# A nanobody against a Congregibacter DUF4174 protein

The starting design was a 117-residue nanobody (VHH) directed at a DUF4174 domain-containing protein from an unclassified Congregibacter. The target sequence may represent just one domain of that protein. All structures and effects described here were predicted by a structural model and have not been verified by experiment.

Target: MKKFLFALLSICVAATVSAQNSDLLTDLHELRWEYRILVVNEPEAPQELIVRLQDNAEALNERRLAWFMISGNELRSNYVGPVANELRNNILLRLDPAVNDVILMGLDGGVKARGDEIDLEALYGTIDAMPMRRSELRK

Starting binder: QVQLQESGGGLVQPGGSLRLSCAASGSTISNYNLGWYRQAPGKQRELVAAITSSGITGYADSVKGRFTISRDNAKNTVYLQMNSLKPEDTAVYYCTAVDTYTNTDYWGQGTQVTVSS

This is the structural model for those sequences.
Amino acid sequence: MKKFLFALLSICVAATVSAQNSDLLTDLHELRWEYRILVVNEPEAPQELIVRLQDNAEALNERRLAWFMISGNELRSNYVGPVANELRNNILLRLDPAVNDVILMGLDGGVKARGDEIDLEALYGTIDAMPMRRSELRK
Amino acid sequence: QVQLQESGGGLVQPGGSLRLSCAASGSTISNYNLGWYRQAPGKQRELVAAITSSGITGYADSVKGRFTISRDNAKNTVYLQMNSLKPEDTAVYYCTAVDTYTNTDYWGQGTQVTVSS
């Protein structure tokens, strides 16, 4: 509950601040220092992956992870705010289209890990080893 | 590492055309994803067109069918062909290159496009 409230508060604060300019998320850089970002390009079984990510929402939200999945012409995400159509184009700038790719970005927007499929336990381990995550857990 | 310089901007009447060029130096563009952004006075910068290293393109809804992004790796140059220009296309246009391995963005200095009747 309290971690939900912090996540909801962050989203609500971002949403109320975003109302100054635009409600729509247009660029992943807007999420720096608010979210860690997981980008998934063309996963083999996208609907099954979405269900698995949704089933793990509490663990992902507690780590402030926003995931974005490209599958064909579709962009899916756990981001609760409105998303501009142009965000897919921004994400395409960040991908290596020659591979099916999974990219983890830290709070600073830097690439922290890359792979070809998602392993949630490995993802949690990678995030939990990050210096800013360890700082979060001590405070 | 890569340096980008835009050219080809100017004043054009509505319905006209312009071709923007972005010349890269310091590194080849062949492994970069490339984009064109624009920023009008008082507005947020927006991504207008993108082209990946493999040639996949994407466009903002406001320019689809009128603008075409292309790349010429042999000339180390990315282009934006702009047709059927409208006053709302008036902006400074910026070329970008993205190193997808490091998520590092490189930016040009920008070129002004003014569409005025």

Residues are numbered sequentially along each chain, without an antibody numbering scheme.

The binder sat on a target helix and the loop after it. Target L93 was surrounded by binder N33 (CDR1), A50 (CDR2), V98 (CDR3) and the framework residues Y37 and L47. Along the helix, binder Y37, D61 and the backbone of Y59 hydrogen-bonded to target N90, N85 and N89, respectively. CDR3 gathered around target R94, which received a hydrogen bond from binder N103 and a salt bridge from binder D105.

Each trial made one or more replacements in the parent, meaning the best design up to that point, and was judged against it.

## The CDR2 and CDR3 edges

Trial 1, S54→D + G58→S + Y101→H + D105→N, was predicted to destabilize the complex severely. The model could not place the variant with confidence, so its new contacts were unknown. In the parent, binder S54, G58 and Y101 had made little or no contact, while D105 had paired with target R94. Asparagine lacks the charge for that pairing, but the loss could not be assigned to any one replacement. The starting design remained the parent.

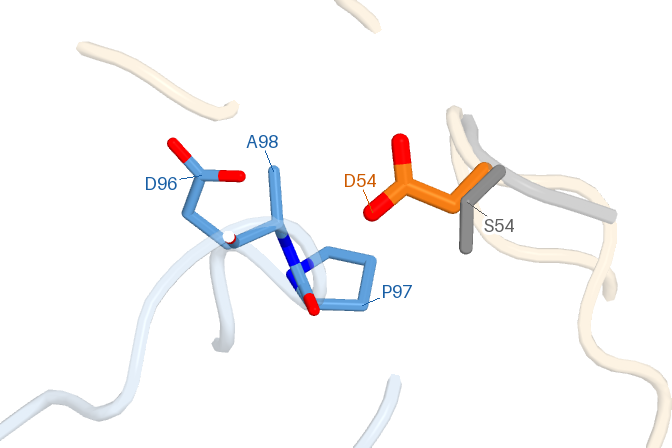
S54→D near target D96, P97 and A98, with the variant laid onto the parent's pose; old side chains are gray, new ones orange and target residues blue. The close-ups each come from a single predicted structure, whose polar contacts are dashed; a bond that most other predictions lack is treated as absent in the text.

In trial 2, I56→V + V98→A + Y101→Q + T102→Q underperformed badly in silico, gave no reliable pose and was dropped. Binder I56 had only grazed target P97, and Y101 and T102 had lain at the fringe near target V111. Binder V98 had been the only close contact among them, against target L93 and R94. Shrinking it to alanine may have left a gap in the hydrophobic center.

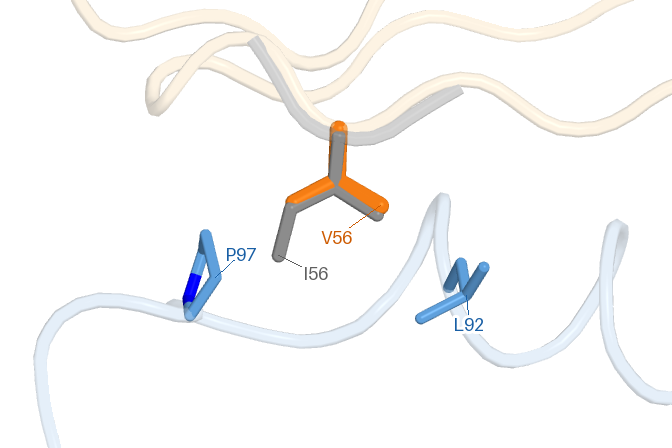
I56→V beside target L92 and P97, with the variant superposed on the parent's pose.

## CDR1 and CDR3 along target L93 to D96

Trial 3, N33→G + L34→V + V98→I + T100→K, was predicted to be beneficial. Binder T100 had rested on target R94 and L95. The lysine lay along L95 and D96 and formed a salt bridge with D96, keeping the backbone hydrogen bond to target R114. Binder I98 offered a slightly larger hydrophobic side chain to target L93 and R94, while V34 stayed as marginal as L34 had been.

Glycine at binder position 33 gave up the asparagine's hydrogen bonds to the backbone of target L92, L93 and L95, and binder Y37 lost its bond to target N90. Binder T52, however, gained contacts with target L92 and D96. The new charge pair and closer CDR2 fit plausibly outweighed the losses, although no replacement was tested alone. All four were carried forward.

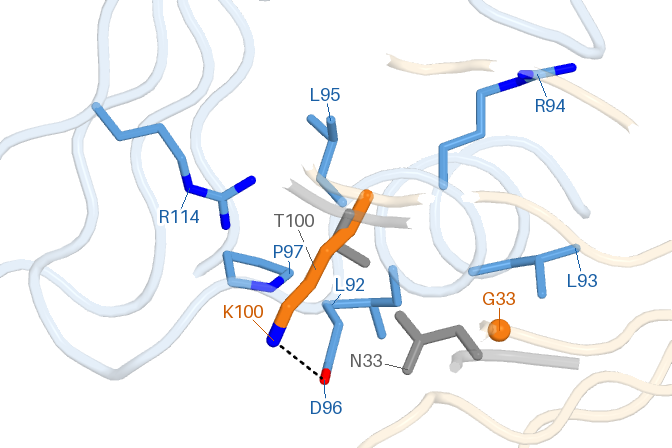
T100→K and N33→G with target L92 through P97 and R114.

Trial 4 made the single replacement N103→Q, which was predicted to boost binding greatly. Binder N103 had hydrogen-bonded to target H29, R94 and the backbone of G109. Glutamine kept the first two bonds, exchanged the G109 bond for one to the R94 backbone, and packed against R94 and V111. Its extra methylene probably let the same amide reach better partners while burying more surface.

Elsewhere, binder S53 gained a backbone hydrogen bond to target D96 as T52 let go of that residue, and A50 loosened from target L93. Binder Y101 settled on target R114, and K100 came close to that arginine's like charge. This variant became the parent.

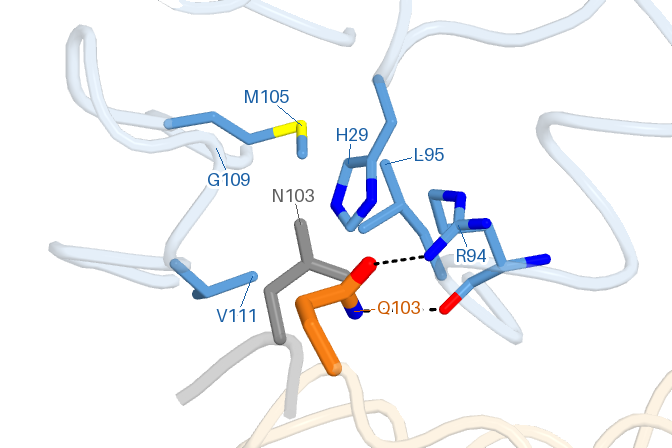
N103→Q among target H29, R94, L95, M105, G109 and V111.

## The binder face over the target helix

With N31→F + T52→Y + Y59→H + D105→V, the design in trial 5 was far less likely to bind, by the model. It had no dependable pose and was not kept. Binder T52 had fitted against target L92, where a tyrosine ring may have been too large. N31 had been peripheral, Y59 had bonded through its backbone, and D105 had supplied the salt bridge to target R94. Their separate effects could not be resolved.

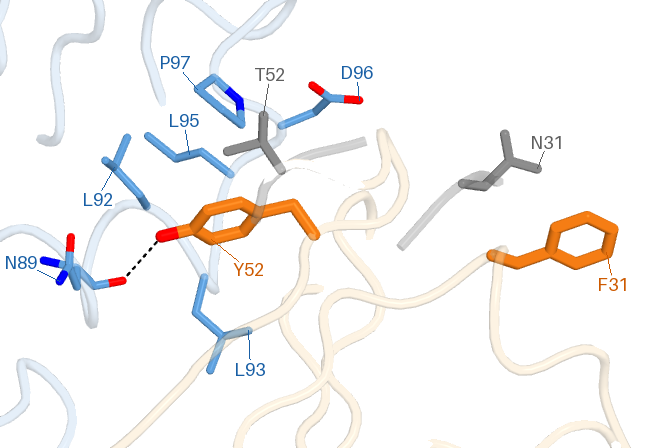
T52→Y and N31→F with target N89, L92, L93, L95, D96 and P97.

Trial 6, V34→I + G35→D + A50→F + S53→G, was predicted to be strongly deleterious and was discarded. No convincing complex emerged. Binder V34, G35 and A50 had all lightly touched target L93, so the replacements brought bulk and a negative charge toward a leucine, which may have crowded it. Glycine at position 53 also removed the hydroxyl that had bonded to target D96.

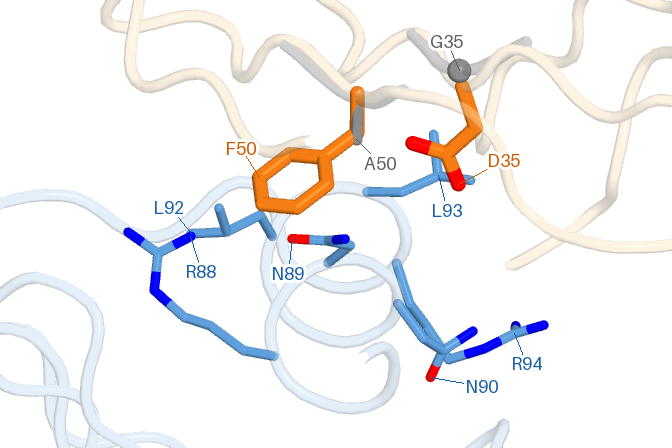
A50→F and G35→D, laid onto the parent's pose, with target R88, N89, N90, L92, L93 and R94.

G35→A + T52→V + T57→S + D105→N, in trial 7, was predicted to diminish binding sharply, and the parent stood. The changes were chemically modest, yet the pose became uncertain. Binder G35 gained a methyl group near target L93, T52 lost its hydroxyl beside target L92, the peripheral T57 lost a methyl, and D105 lost its charge. Tight space at position 35 was one possible cause, but the old contacts did not settle the matter.

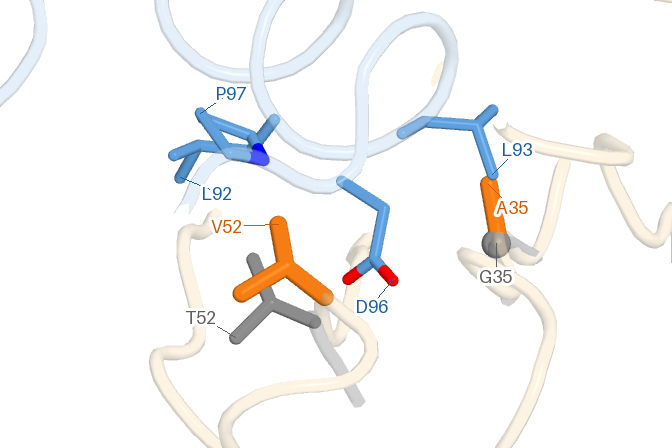
T52→V and G35→A near target L92, L93, D96 and P97, shown on the parent's pose.

Trial 8 tested G33→Y alone, and it underperformed by a wide margin in silico. Binder G33 had just brushed target L93 and D96, and with tyrosine the model found no trustworthy arrangement. The light contact probably reflected a close approach of the binder's backbone, with no room for a ring. Glycine was retained.

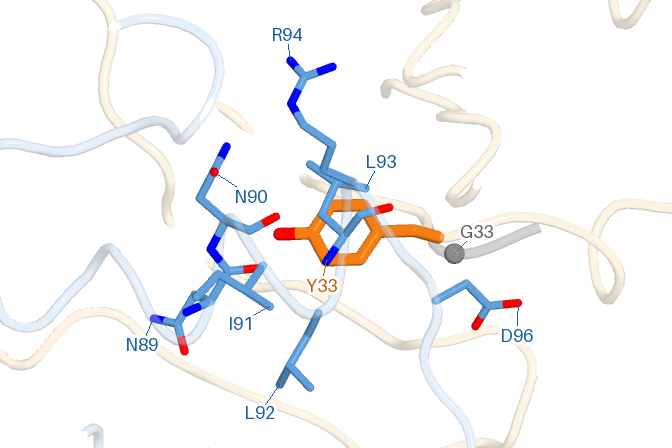
G33→Y superposed on the parent's pose, with target N89 through R94 and D96.

## The rim near target R94, V111 and R114

In trial 9, G33→S + S53→G + I56→Y + Y101→W was predicted to destabilize the complex markedly and was set aside. Several contacts nevertheless looked favorable. Binder S33 bonded to the backbone of target L93, Y56 packed on target L92, and W101 covered V111 as well as R114, adding a backbone hydrogen bond to V111.

Against that, binder G53 kept only the backbone bond to target D96. Binder T52 moved from target L92 to D96, D61 lost its bond to target N85, and K100 came off target L95. The gains may have cost the parent's overall fit, though the contacts did not clearly explain so large a drop.

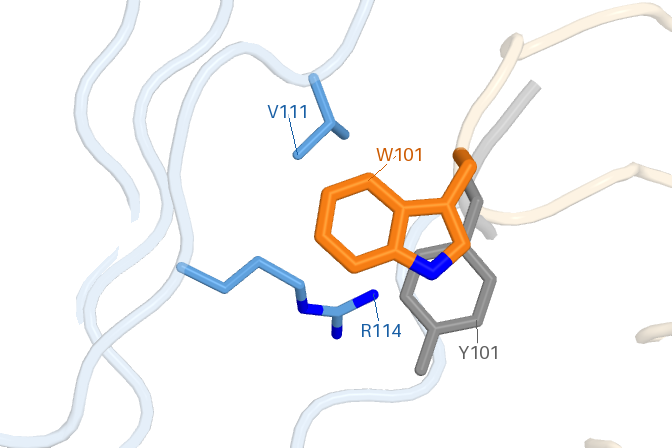
Y101→W beside target V111 and R114.

Trial 10, T57→Y + Y101→E + Q103→K + D105→Y, left the design much less likely to bind, by the model, and without a credible pose. Lysine could not reproduce the donor and acceptor pattern of binder Q103, and it put a positive charge by target R94 just as the compensating D105 was removed. That was a plausible cause, although the ring at peripheral position 57 and the acid at 101, by target R114, were not tested separately. None was adopted.

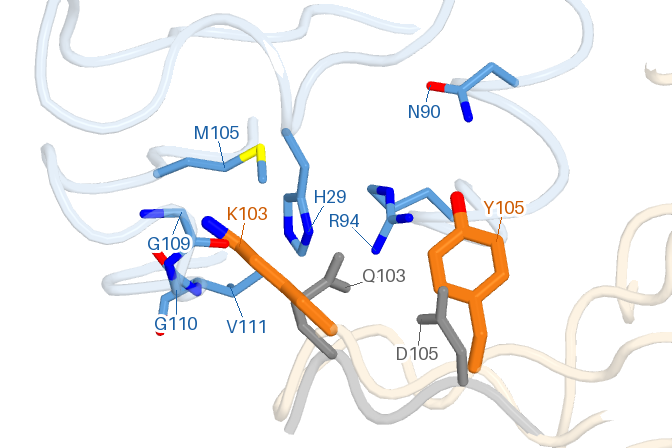
Q103→K and D105→Y on the parent's pose, with target H29, N90, R94, M105 and G109 through V111.

D105→P, in trial 11, was predicted to be neutral. The salt bridge to target R94 disappeared, and the proline made no lasting contact. Binder Q103 lost its bond to target H29, while binder T96 gained packing on target L93. The salt bridge therefore appeared dispensable in this parent, and its loss alone was unlikely to explain the earlier trials that altered this position. With no gain, D105 stayed.

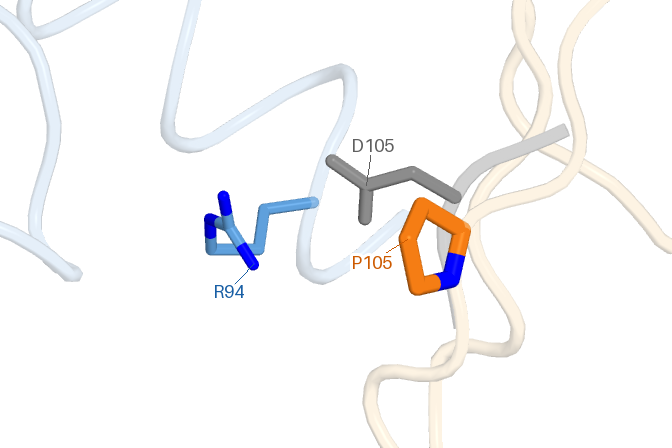
D105→P next to target R94.

## Around target L93

Trial 12 introduced G35→Y, which was predicted to be highly deleterious. Binder G35 had lain at the edge of target L93, and the tyrosine variant could not be placed reliably. The ring probably occupied space that the target helix needed. The parent was unchanged.

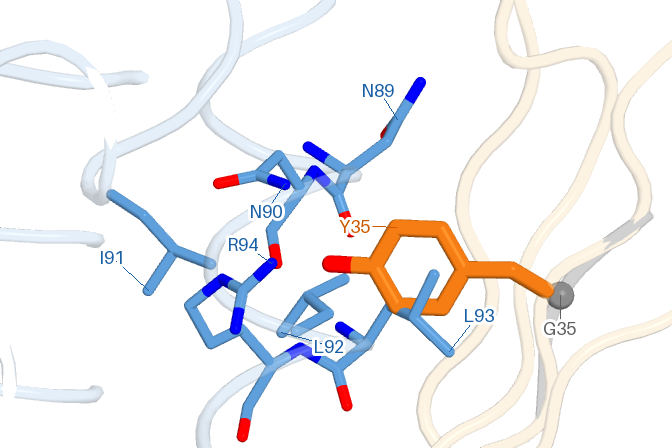
G35→Y laid onto the parent's pose, with target N89 through R94.

Y32→F + G35→Y + A50→T + T57→D, in trial 13, also underperformed heavily in silico and was dropped. This time the binder docked in a shifted pose. Binder Y35, T50 and T52 packed on target L93, and S54 bonded to target D96, while F32 and D57 made no steady contact. Binder Y37 lost target L93, and L47 lost target N89 and N90. The added bulk seemed to have pushed the helix off its framework support.

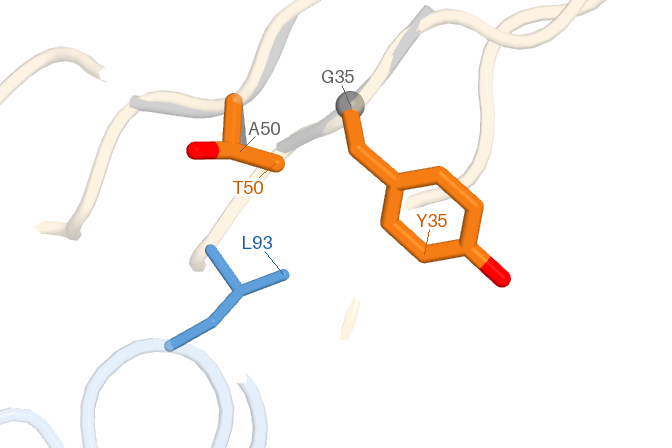
A50→T and G35→Y around target L93, with the parent laid onto the new pose.

Trial 14, Y32→F + A50→G + I98→E + D105→T, was predicted to diminish binding drastically. It yielded no well-defined complex and was not kept. Binder Y32 and A50 had made only faint contacts, and D105 had already appeared replaceable. Suspicion thus fell on I98→E, which put a carboxylate where isoleucine had covered target L93 and R94. Any attraction to the arginine may not have repaid burying a charge against the leucine.

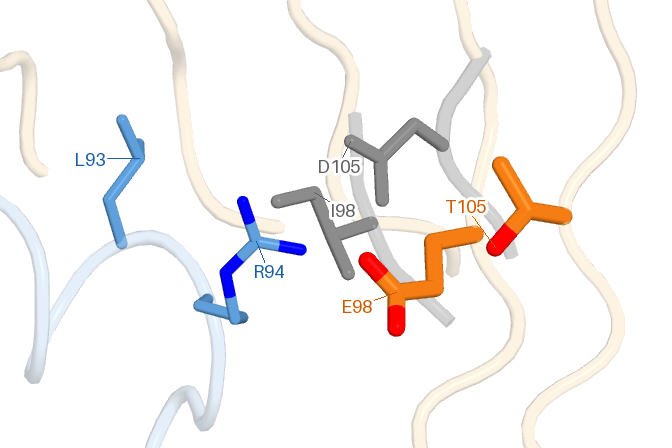
I98→E and D105→T with target L93 and R94.

## The flanks of the site

In trial 15, Y59→Q performed about as well as the parent in silico. Both residues hydrogen-bonded to target N89 through the binder's backbone, which probably explained why the side chain mattered little. Tyrosine was kept.

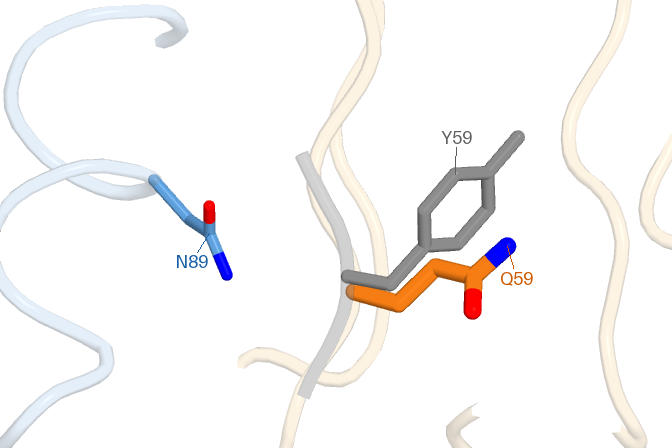
Y59→Q beside target N89.

Trial 16, S54→E, was predicted to destabilize the complex. Binder S54 had lain just within reach of target D96. Glutamate packed on target P97 but brought its negative charge close to D96, and repulsion was the likely cost. Binder S53 lost its backbone bond to D96, and Y37 and L47 came off target L93. New contacts from binder Y37, Q44 and A50, to target N90, L24 and L93 respectively, evidently did not compensate. Serine stayed.

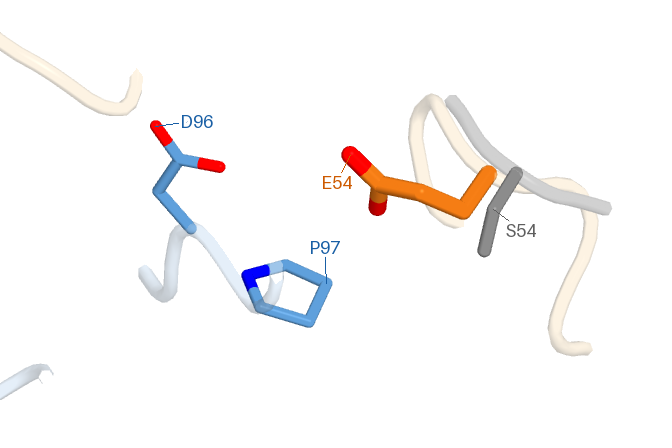
S54→E near target D96 and P97, with the parent laid onto the new pose.

G35→L, in trial 17, made the design far less likely to bind, by the model, and was rejected. Leucine might have suited target L93 chemically, yet no confident placement was found where glycine had made only light contact. Together with the other variants at binder position 35, this suggested that the limit was space rather than polarity.

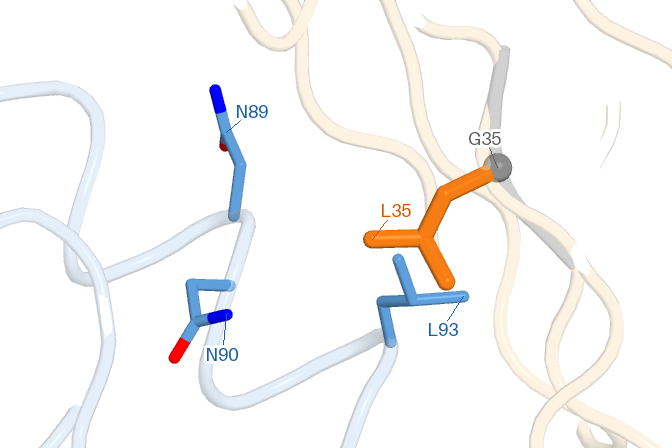
G35→L on the parent's pose, with target N89, N90 and L93.

Trial 18 made Y101→L, with a predicted neutral effect. Binder Y101 had packed on target R114, whereas leucine only skimmed target V111. The aromatic contact apparently contributed little, and the parent was retained.

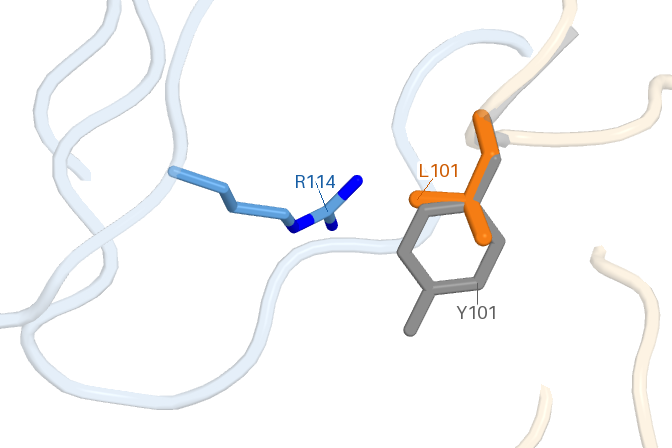
Y101→L near target R114.

## The whole interface

The best design was the variant from trial 4, carrying N33→G + L34→V + V98→I + T100→K + N103→Q. It far outperformed the starting design in silico, and its interface was predicted with confidence.

Final binder: QVQLQESGGGLVQPGGSLRLSCAASGSTISNYGVGWYRQAPGKQRELVAAITSSGITGYADSVKGRFTISRDNAKNTVYLQMNSLKPEDTAVYYCTAIDKYTQTDYWGQGTQVTVSS

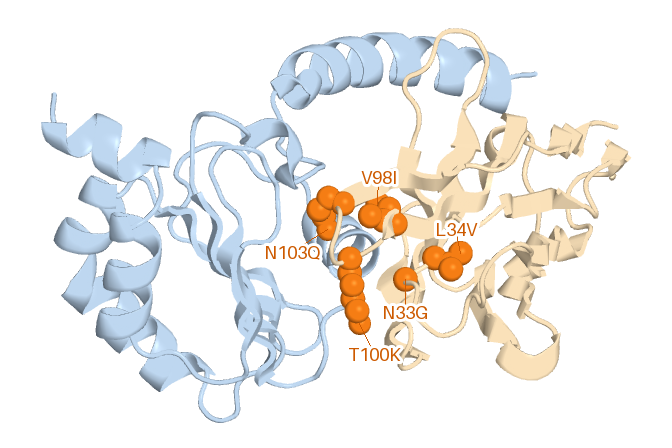
The final complex, with the target pale blue, the binder pale orange and the side chains that differ from the start as orange spheres.

The predictions favored a snug hydrophobic seat for target L93, built from binder Y37, L47 and I98, with T52 against target L92. The clearest single gain came from glutamine at binder position 103, whose neutral amide reached target H29 and R94 while packing on V111. At target D96, the favored design offered a positive charge from binder K100 and hydrogen bonds from S53, although neither was tested in isolation.

Binder positions 59, 101 and 105 each tolerated a quite different side chain, so their contacts were either backbone-mediated or apparently expendable. The predictions argued against an acid at binder position 54, near target D96, and, less directly, against shrinking or charging position 98 or putting a positive charge at 103. Above all, they favored keeping binder positions 33 and 35 as glycine and avoiding bulk there, leaving room for the target helix to lie against the framework.